Shaping a minibinder against developmentally-regulated GTP-binding protein 2

The binder covers a largely helical surface of developmentally-regulated GTP-binding protein 2, where nonpolar side chains lie among charged ones, and reaches across to neighbouring loops and strands. It is an 82-residue minibinder that meets the target mainly with its second, third and fourth helices. All structures and outcomes here are computed, and none has been checked by experiment.

Target sequence: MGILEKISEIEKEIQRTQKNKATEYHLGLLKAKLARYRAQLLEGSKTSGPKGEGFDVMKSGDARVALVGFPSVGKSTLLSTLTSTTSECASYEFTTLTCIPGVIEHNGASIQLLDLPGIIEGAAAGKGRGRQVISVARTADIVVMMLDALKGDIQKELLTKELEAVGIRLNKKRPNIYFKEKKGGGISITATCILTKISERMINLILHEYKIFNADVVFRDDCGTEEFIDVVVGKRKYMPCLYVYNKIDQISIEEVDRIAWQPHCVVISCNMLLNLEHLKEMIWRYLHLITVYTKKPGKKPDFNDGLILRSNCTVEHACHAIHRTLVQNFKYAQVWGHSAKYNGQHVGLSHKLSHEDVLLVTKK

Starting binder: QKDVDEELRKYFKSEAKKIRKDLKDDFITRILILLLEIYEQQSDVMGMSLDEFKKLFEKIYKRYKKRPRFYDDDFFDDFYGR

Computed backbone of the complex, before any changes:
Amino acid sequence: MGILEKISEIEKEIQRTQKNKATEYHLGLLKAKLARYRAQLLEGSKTSGPKGEGFDVMKSGDARVALVGFPSVGKSTLLSTLTSTTSECASYEFTTLTCIPGVIEHNGASIQLLDLPGIIEGAAAGKGRGRQVISVARTADIVVMMLDALKGDIQKELLTKELEAVGIRLNKKRPNIYFKEKKGGGISITATCILTKISERMINLILHEYKIFNADVVFRDDCGTEEFIDVVVGKRKYMPCLYVYNKIDQISIEEVDRIAWQPHCVVISCNMLLNLEHLKEMIWRYLHLITVYTKKPGKKPDFNDGLILRSNCTVEHACHAIHRTLVQNFKYAQVWGHSAKYNGQHVGLSHKLSHEDVLLVTKK
Amino acid sequence: QKDVDEELRKYFKSEAKKIRKDLKDDFITRILILLLEIYEQQSDVMGMSLDEFKKLFEKIYKRYKKRPRFYDDDFFDDFYGR
Repeated sequence: MGILEKISEIEKEIQRTQKNKATEYHLGLLKAKLARYRAQLLEGSKTSGPKGEGFDVMKSGDARVALVGFPSVGKSTLLSTLTSTTSECASYEFTTLTCIPGVIEHNGASIQLLDLPGIIEGAAAGKGRGRQVISVARTADIVVMMLDALKGDIQKELLTKELEAVGIRLNKKRPNIYFKEKKGGGISITATCILTKISERMINLILHEYKIFNADVVFRDDCGTEEFIDVVVGKRKYMPCLYVYNKIDQISIEEVDRIAWQPHCVVISCNMLLNLEHLKEMIWRYLHLITVYTKKPGKKPDFNDGLILRSNCTVEHACHAIHRTLVQNFKYAQVWGHSAKYNGQHVGLSHKLSHEDVLLVTKK
Repeated sequence: QKDVDEELRKYFKSEAKKIRKDLKDDFITRILILLLEIYEQQSDVMGMSLDEFKKLFEKIYKRYKKRPRFYDDDFFDDFYGR
């Protein structure tokens, strides 16, 4: 029978199997099989672009946010409140979507919000069109999960499960596990720390399920079965996720307090216009953006036209963003702001920039 | 009723000023001000008296001063760093 039916059967068996020492290896193998079938399901979709940009300069002002949530949580209200205009999606990239992106202007950057209606229920039911919508969501820089404050914990669980089923990992660090297949020599397993969440037997069972009989495996953190499966399968997209609880005007103050302290959470009310500026600031922080201003000798900095970079970018990254040949003609730079020890400090290409730094590049 | 509204306004002005001074407009300050704004806007329908709110808010304020929120640069390194 089809892959979708096999996935459903495995999911049901995992659900009904108690989690204890007697079932530990059976559950591990079921999870490995599930991950393999889910990877096969996604092969019919071109979801991963070229490998990441590395040190490529982010396009000026462009960042993408995937906005996900159940119907009636207030996504359209949020979009109309936070954005001044809407524009059509680029037809090629978004031809399978019925949404219209909004644009937030913040700190000189243009941040696109991609409202992806229907994304979760289609993928969860195993329908083919859900794969297309999920592949578009994977192109975003972060996920903003919009939740109803009255139902938020169950909605968060359901949406997270759907995104994880298609290879997205929300707010999780990449497992620090080295894995490389080799031509011979068997399976070599080492660890630089004590492993409490997975056994060597479990590692071998997982690799044999995937027909891998020769590999080097090095655990550098105390990771478990699911993290190891993620590394072996690969193609996982690790994304920051901001959990936005709307409708806080409908819950008690004590409940607002409880939610606000949860990791990665922002509480808002679109109806009462509460905390929306903080939401924009949190989106900015989760996008990990900085604004760097340029100046010319003897002139004031251009504060109206900032260069948008990722945090931890260097002067080299900024030079590439300004002009493709500037790095080659670079002599030195001067920096004003938090990254400088003193105003106008002379720095090289490797100097890390901070938000609101002013940069003057001197050419040879 | 006028006296109650005036007391509420004075309380919120005073507490908002104190919080901004003590905490210098960080994340904790934003949440505490938000809680004041919620009560100010909804006190008529909440069924919670100002005295009851003051007691609740003081508990929350003390807890916030003792328990800083953790989001550090290491969290984002996996997503954006080298």

Each mutant is built on the template, meaning the best design so far, and is compared with it. Replacements always refer to the binder.

Grafting Y64R+F79W onto the starting template greatly loosens its predicted grip. Binder Tyr64, in helix 3, hydrogen-bonds to target Asp257 and Trp261, while Phe79, in helix 4, nestles among target Asn171, Tyr238, Met239 and Pro240. The mutant cannot be placed reliably, so its contacts are unknown. Losing the tyrosine ring or forcing in a bulkier tryptophan could each be responsible.

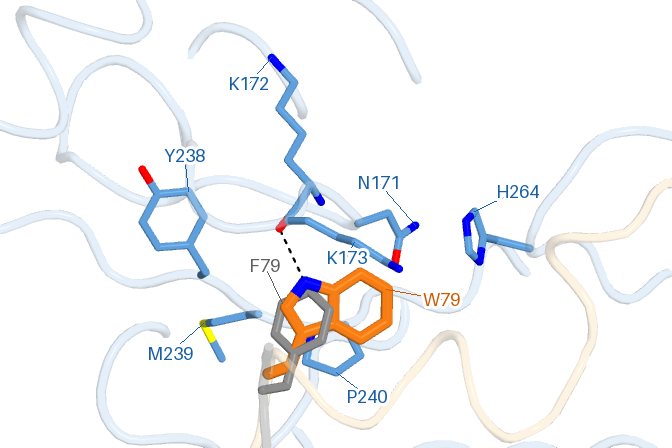
F79W near target Asn171, Tyr238, Met239 and Pro240, with the old side chain gray, the new one orange and target residues blue. Throughout, dashed lines are the polar contacts of just the one model drawn; a bond that most other predictions lack is treated as absent in the text.

As for L34A+Y80Q+R82M, the binder ends up binding far worse in the model. Leu34, in helix 2, lies against target Ile248, Leu274 and Asn275. Binder Tyr80 fits among target Pro240, Tyr286, Leu287, His288 and Arg310, and the terminal Arg82 has no lasting partner. Again the binding position is uncertain. Removing the aromatic ring at 80 is a plausible cause, but the replacements cannot be separated.

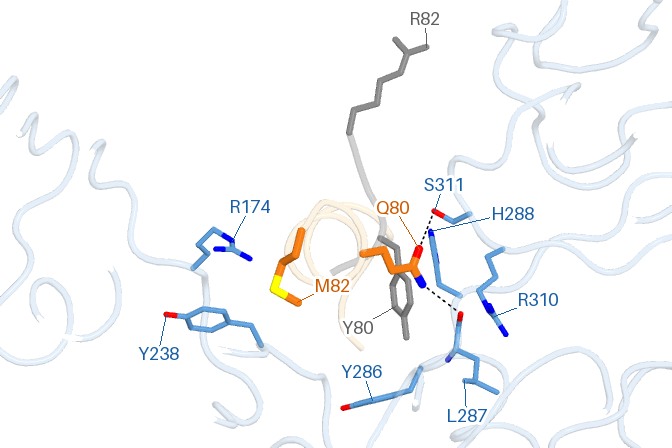
Y80Q and R82M, with target residues including Tyr286, Leu287, His288 and Arg310.

In silico, F75Y should scarcely alter affinity. Phe75, in helix 4, touches target Asn171 and His264. Tyrosine hydrogen-bonds to His264 and the Asn171 backbone, but no longer rests against Asn171. The new bonds may only repay the cost of taking a hydroxyl out of water. The template stays as it is.

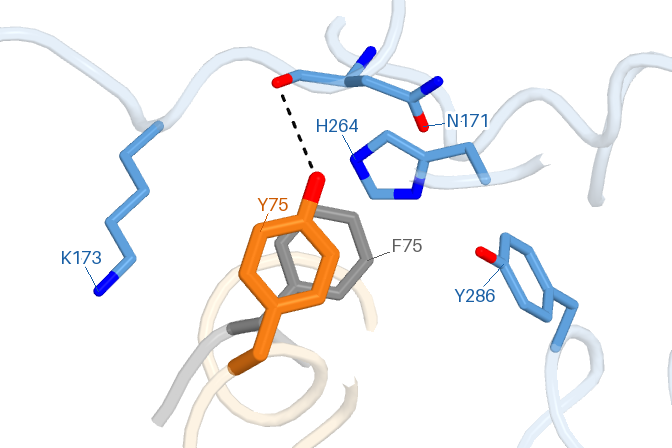
F75Y beside target Asn171, Lys173, His264 and Tyr286.

Adding I38L+M46Q to the template improves its predicted grip. Both sit in helix 2. Ile38 lies against target Ile248, Ile253 and Val256, whereas leucine only grazes this patch. Met46 simply touches target Ile253; glutamine keeps that contact and hydrogen-bonds to the backbone of Ile251 and Ile253. Its amide looks well suited to exposed backbone, although neither replacement is tested alone. Elsewhere, binder Tyr71 reaches target Tyr286, and binder Arg30 loses its salt bridge to target Glu281. This mutant becomes the template.

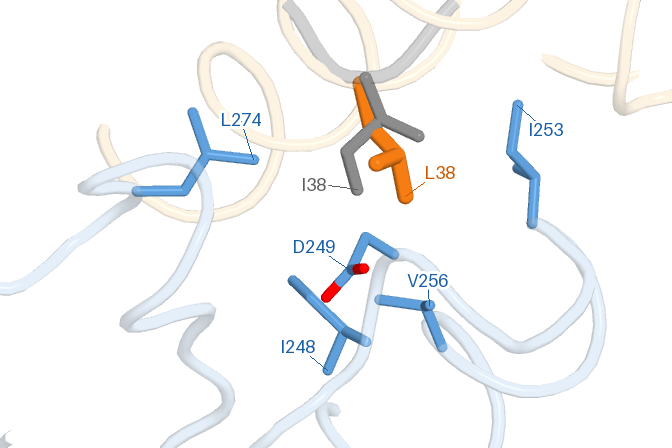
I38L among target Ile248, Asp249, Ile253, Val256 and Leu274.

With I60K, the binder is expected to bind much worse. Ile60, in helix 3, rests against target Asp257, and lysine keeps that contact while adding a salt bridge. The contacts do not explain the loss. Perhaps Asp257, already served by binder Arg63 and Tyr64, gains little from another partner, while isoleucine supports the helix's position better.

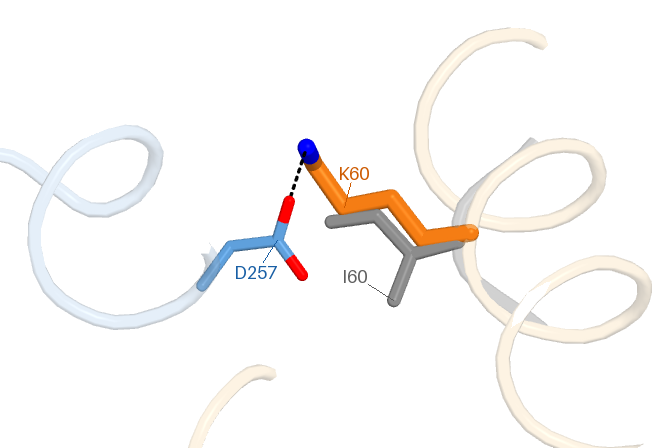
I60K next to target Asp257.

Computationally, L35Q should lower affinity sharply. Leu35, in helix 2, covers target Val256. Glutamine touches Ile253 instead and finds no hydrogen bond to the target, while binder Arg67 and Asp78 lose bonds to the target backbone. A polar amide probably fits poorly on this nonpolar patch.

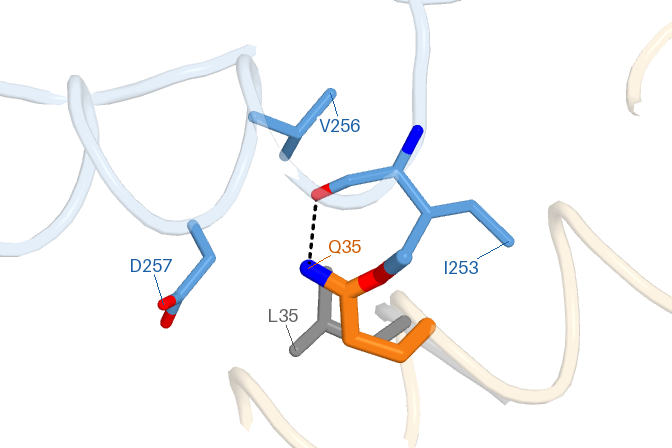
L35Q near target Ile253, Val256 and Asp257.

Grafting Y80H onto the template leaves its modelled grip essentially unchanged. Histidine keeps the tyrosine's contacts with target Pro240, Leu287, His288 and Arg310, retains the hydrogen bond to the Tyr286 backbone and also touches Asp141. Binder Asp78 loses some hold on target Lys173 and Arg174. A smaller flat ring that can donate a hydrogen bond seems sufficient here, but the template keeps tyrosine.

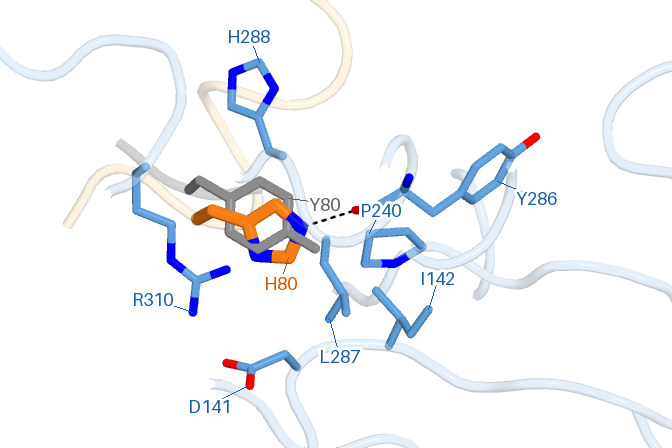
Y80H surrounded by target Asp141, Pro240, Tyr286, Leu287, His288 and Arg310.

As for R30M+Q41N+L56S, predicted binding ends up far weaker. In helix 2, methionine at 30 keeps arginine's contact with target His278 and adds Asn275, while asparagine at 41 touches Met272 just as glutamine does. In helix 3, serine replaces the contact of Leu56 against target Glu254 with a hydrogen bond. Binder Arg67 and Asp78 again lose bonds to the target backbone. Serine supplies little nonpolar bulk and favors helices less than leucine, which makes it a suspect, though an unproven one.

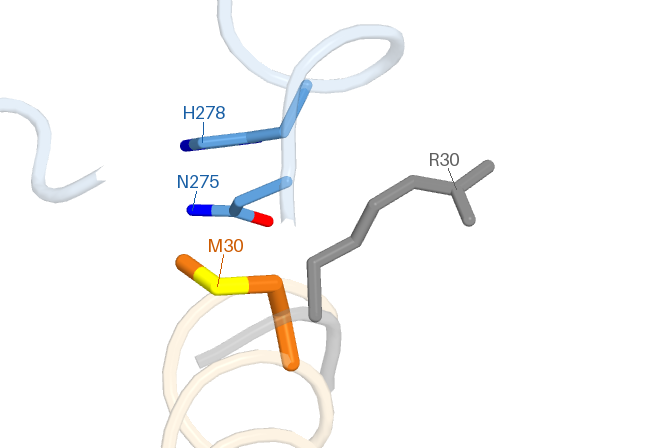
R30M beside target Asn275 and His278.

In silico, R30A should raise affinity. Alanine still touches target His278, and binder Leu38 settles against target Ile253. Arg30 has no salt bridge left to lose in this template, so a small, helix-favoring residue may keep the useful contact without having to immobilize a long side chain. The replacement is carried forward.

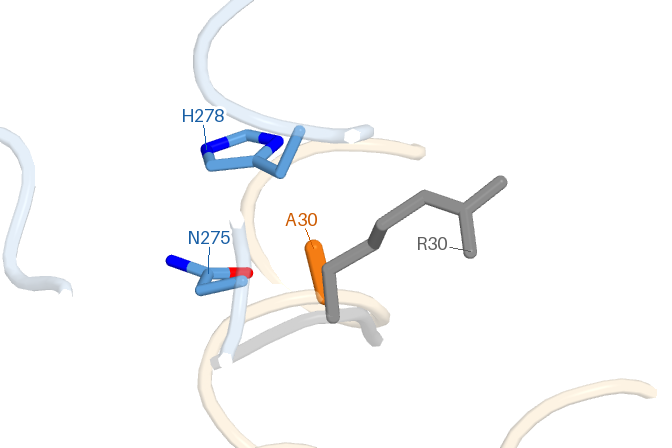
R30A beside target Asn275 and His278.

Introducing R69L into the new template loosens its computed grip. Arg69, in the loop before helix 4, lies close to the like charge of target Arg285. Leucine removes that apparent repulsion but finds no stable partner, and binder Phe27 loses contact with Arg285. The reason is unclear; arginine may help shape the loop or suit an exposed position better.

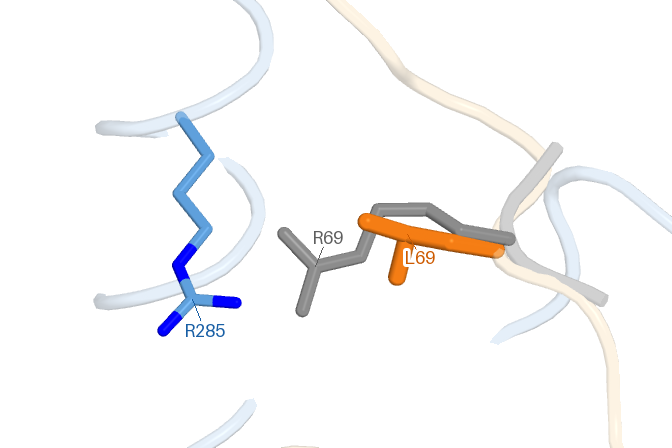
R69L near target Arg285.

With F27E+L34T+R82D, the binder is predicted to bind better. Glutamate at 27, in helix 2, keeps phenylalanine's contacts with target His278 and Met282 but not Arg285. Leu34 touches target Ile248, Val267, Leu274 and Asn275; threonine keeps only Asn275 and hydrogen-bonds to it. Arg82 merely brushes target Asn312, and aspartate has no persistent contact. Meanwhile binder Leu38 closes onto target Ile248 and Glu37 onto Leu274, perhaps making up for the lost leucine. Added negative charge may also suit the target's nearby basic residues. The credit belongs to the set, which becomes the template.

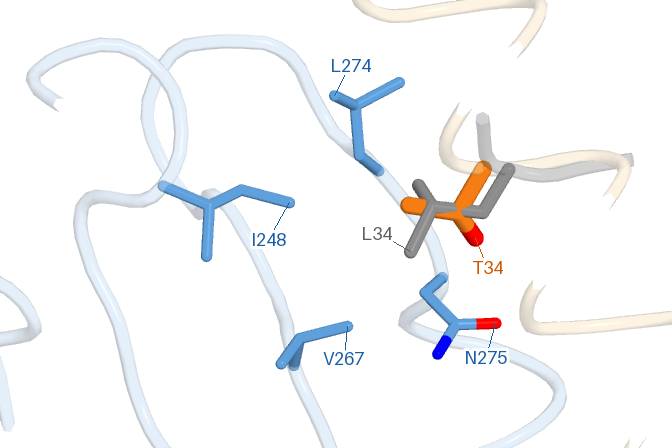
L34T with target Ile248, Val267, Leu274 and Asn275.

In the model, E27L+L56M+D73W should lower affinity greatly. Leucine at 27 keeps target His278 and Met282 and adds Arg285. Methionine at 56 touches target Ile253 and Glu254, as leucine does. At 73, in helix 4, a glancing contact with target His288 becomes one with Arg285. Binder Asp26 loses its salt bridge to Arg285. Removing acidic groups around that arginine while leaving a tryptophan largely unpartnered may be costly, but no single cause is isolated.

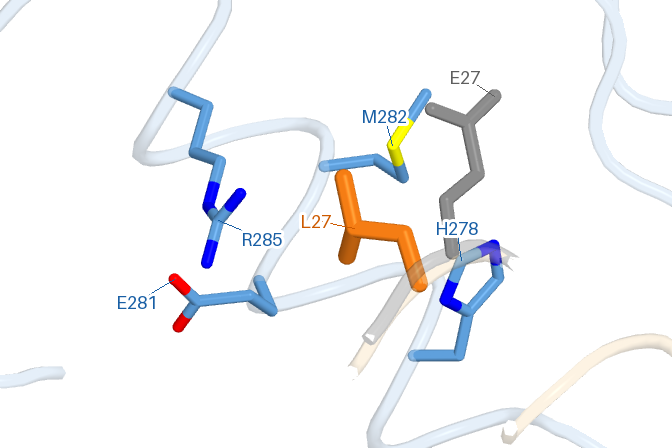
E27L with target His278, Glu281, Met282 and Arg285.

Grafting E27D+Q41N+F79Y onto the template leaves its predicted grip about the same. Aspartate at 27 gives up target Met282 but hydrogen-bonds to His278 and forms a salt bridge with Arg285. Asparagine at 41 still touches target Met272. Tyrosine at 79 keeps phenylalanine's neighbours and adds a hydrogen bond to the backbone of target Lys172. These conservative replacements are tolerated together, suggesting that Q41N alone does not account for the earlier loss. They are not carried forward.

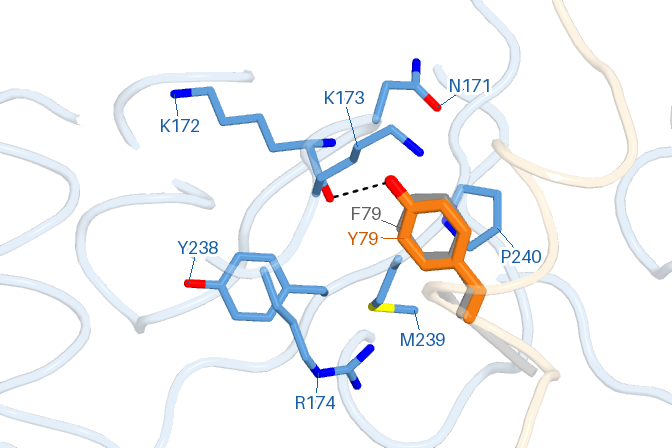
F79Y among target Asn171, Lys172, Tyr238, Met239 and Pro240.

The best design overall carries F27E+R30A+L34T+I38L+M46Q+R82D. It is predicted to bind far better than the starting binder, and its interface is modelled with confidence.

Final binder: QKDVDEELRKYFKSEAKKIRKDLKDDEITAILITLLELYEQQSDVQGMSLDEFKKLFEKIYKRYKKRPRFYDDDFFDDFYGD

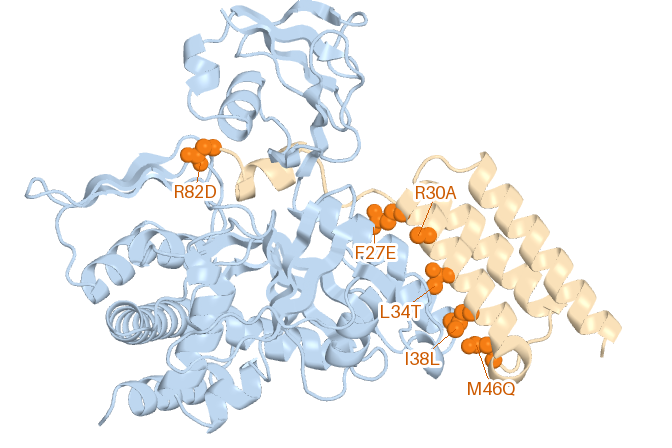
The final complex, with the target pale blue, the binder pale orange and side chains that differ from the start as orange spheres.

The predictions favor nonpolar side chains around target Ile248, Ile253 and Val256, supplied by binder Leu35, Leu38, Phe53 and Leu56. They favor keeping Ile60 beside target Asp257, with binder Arg63 and Tyr64 providing its polar partners. Helix 4 carries the other end of the interface through aromatic rings: phenylalanine or tyrosine at 75 and 79, and tyrosine or histidine at 80, around target His264, Pro240 and Tyr286.

Along helix 2, the predictions favor alanine at 30 against target His278. With less certainty, because they arrive in combinations, they also favor an acid at 27 near target Arg285, threonine at 34 for Asn275, and glutamine at 46 for the backbone around Ile251. They disfavor glutamine at 35, lysine at 60 and leucine at 69, and call for caution with sets that disturb Tyr64, Phe79 or Tyr80 substantially. On this surface, an extra hydrogen bond or salt bridge does not by itself bring stronger predicted binding.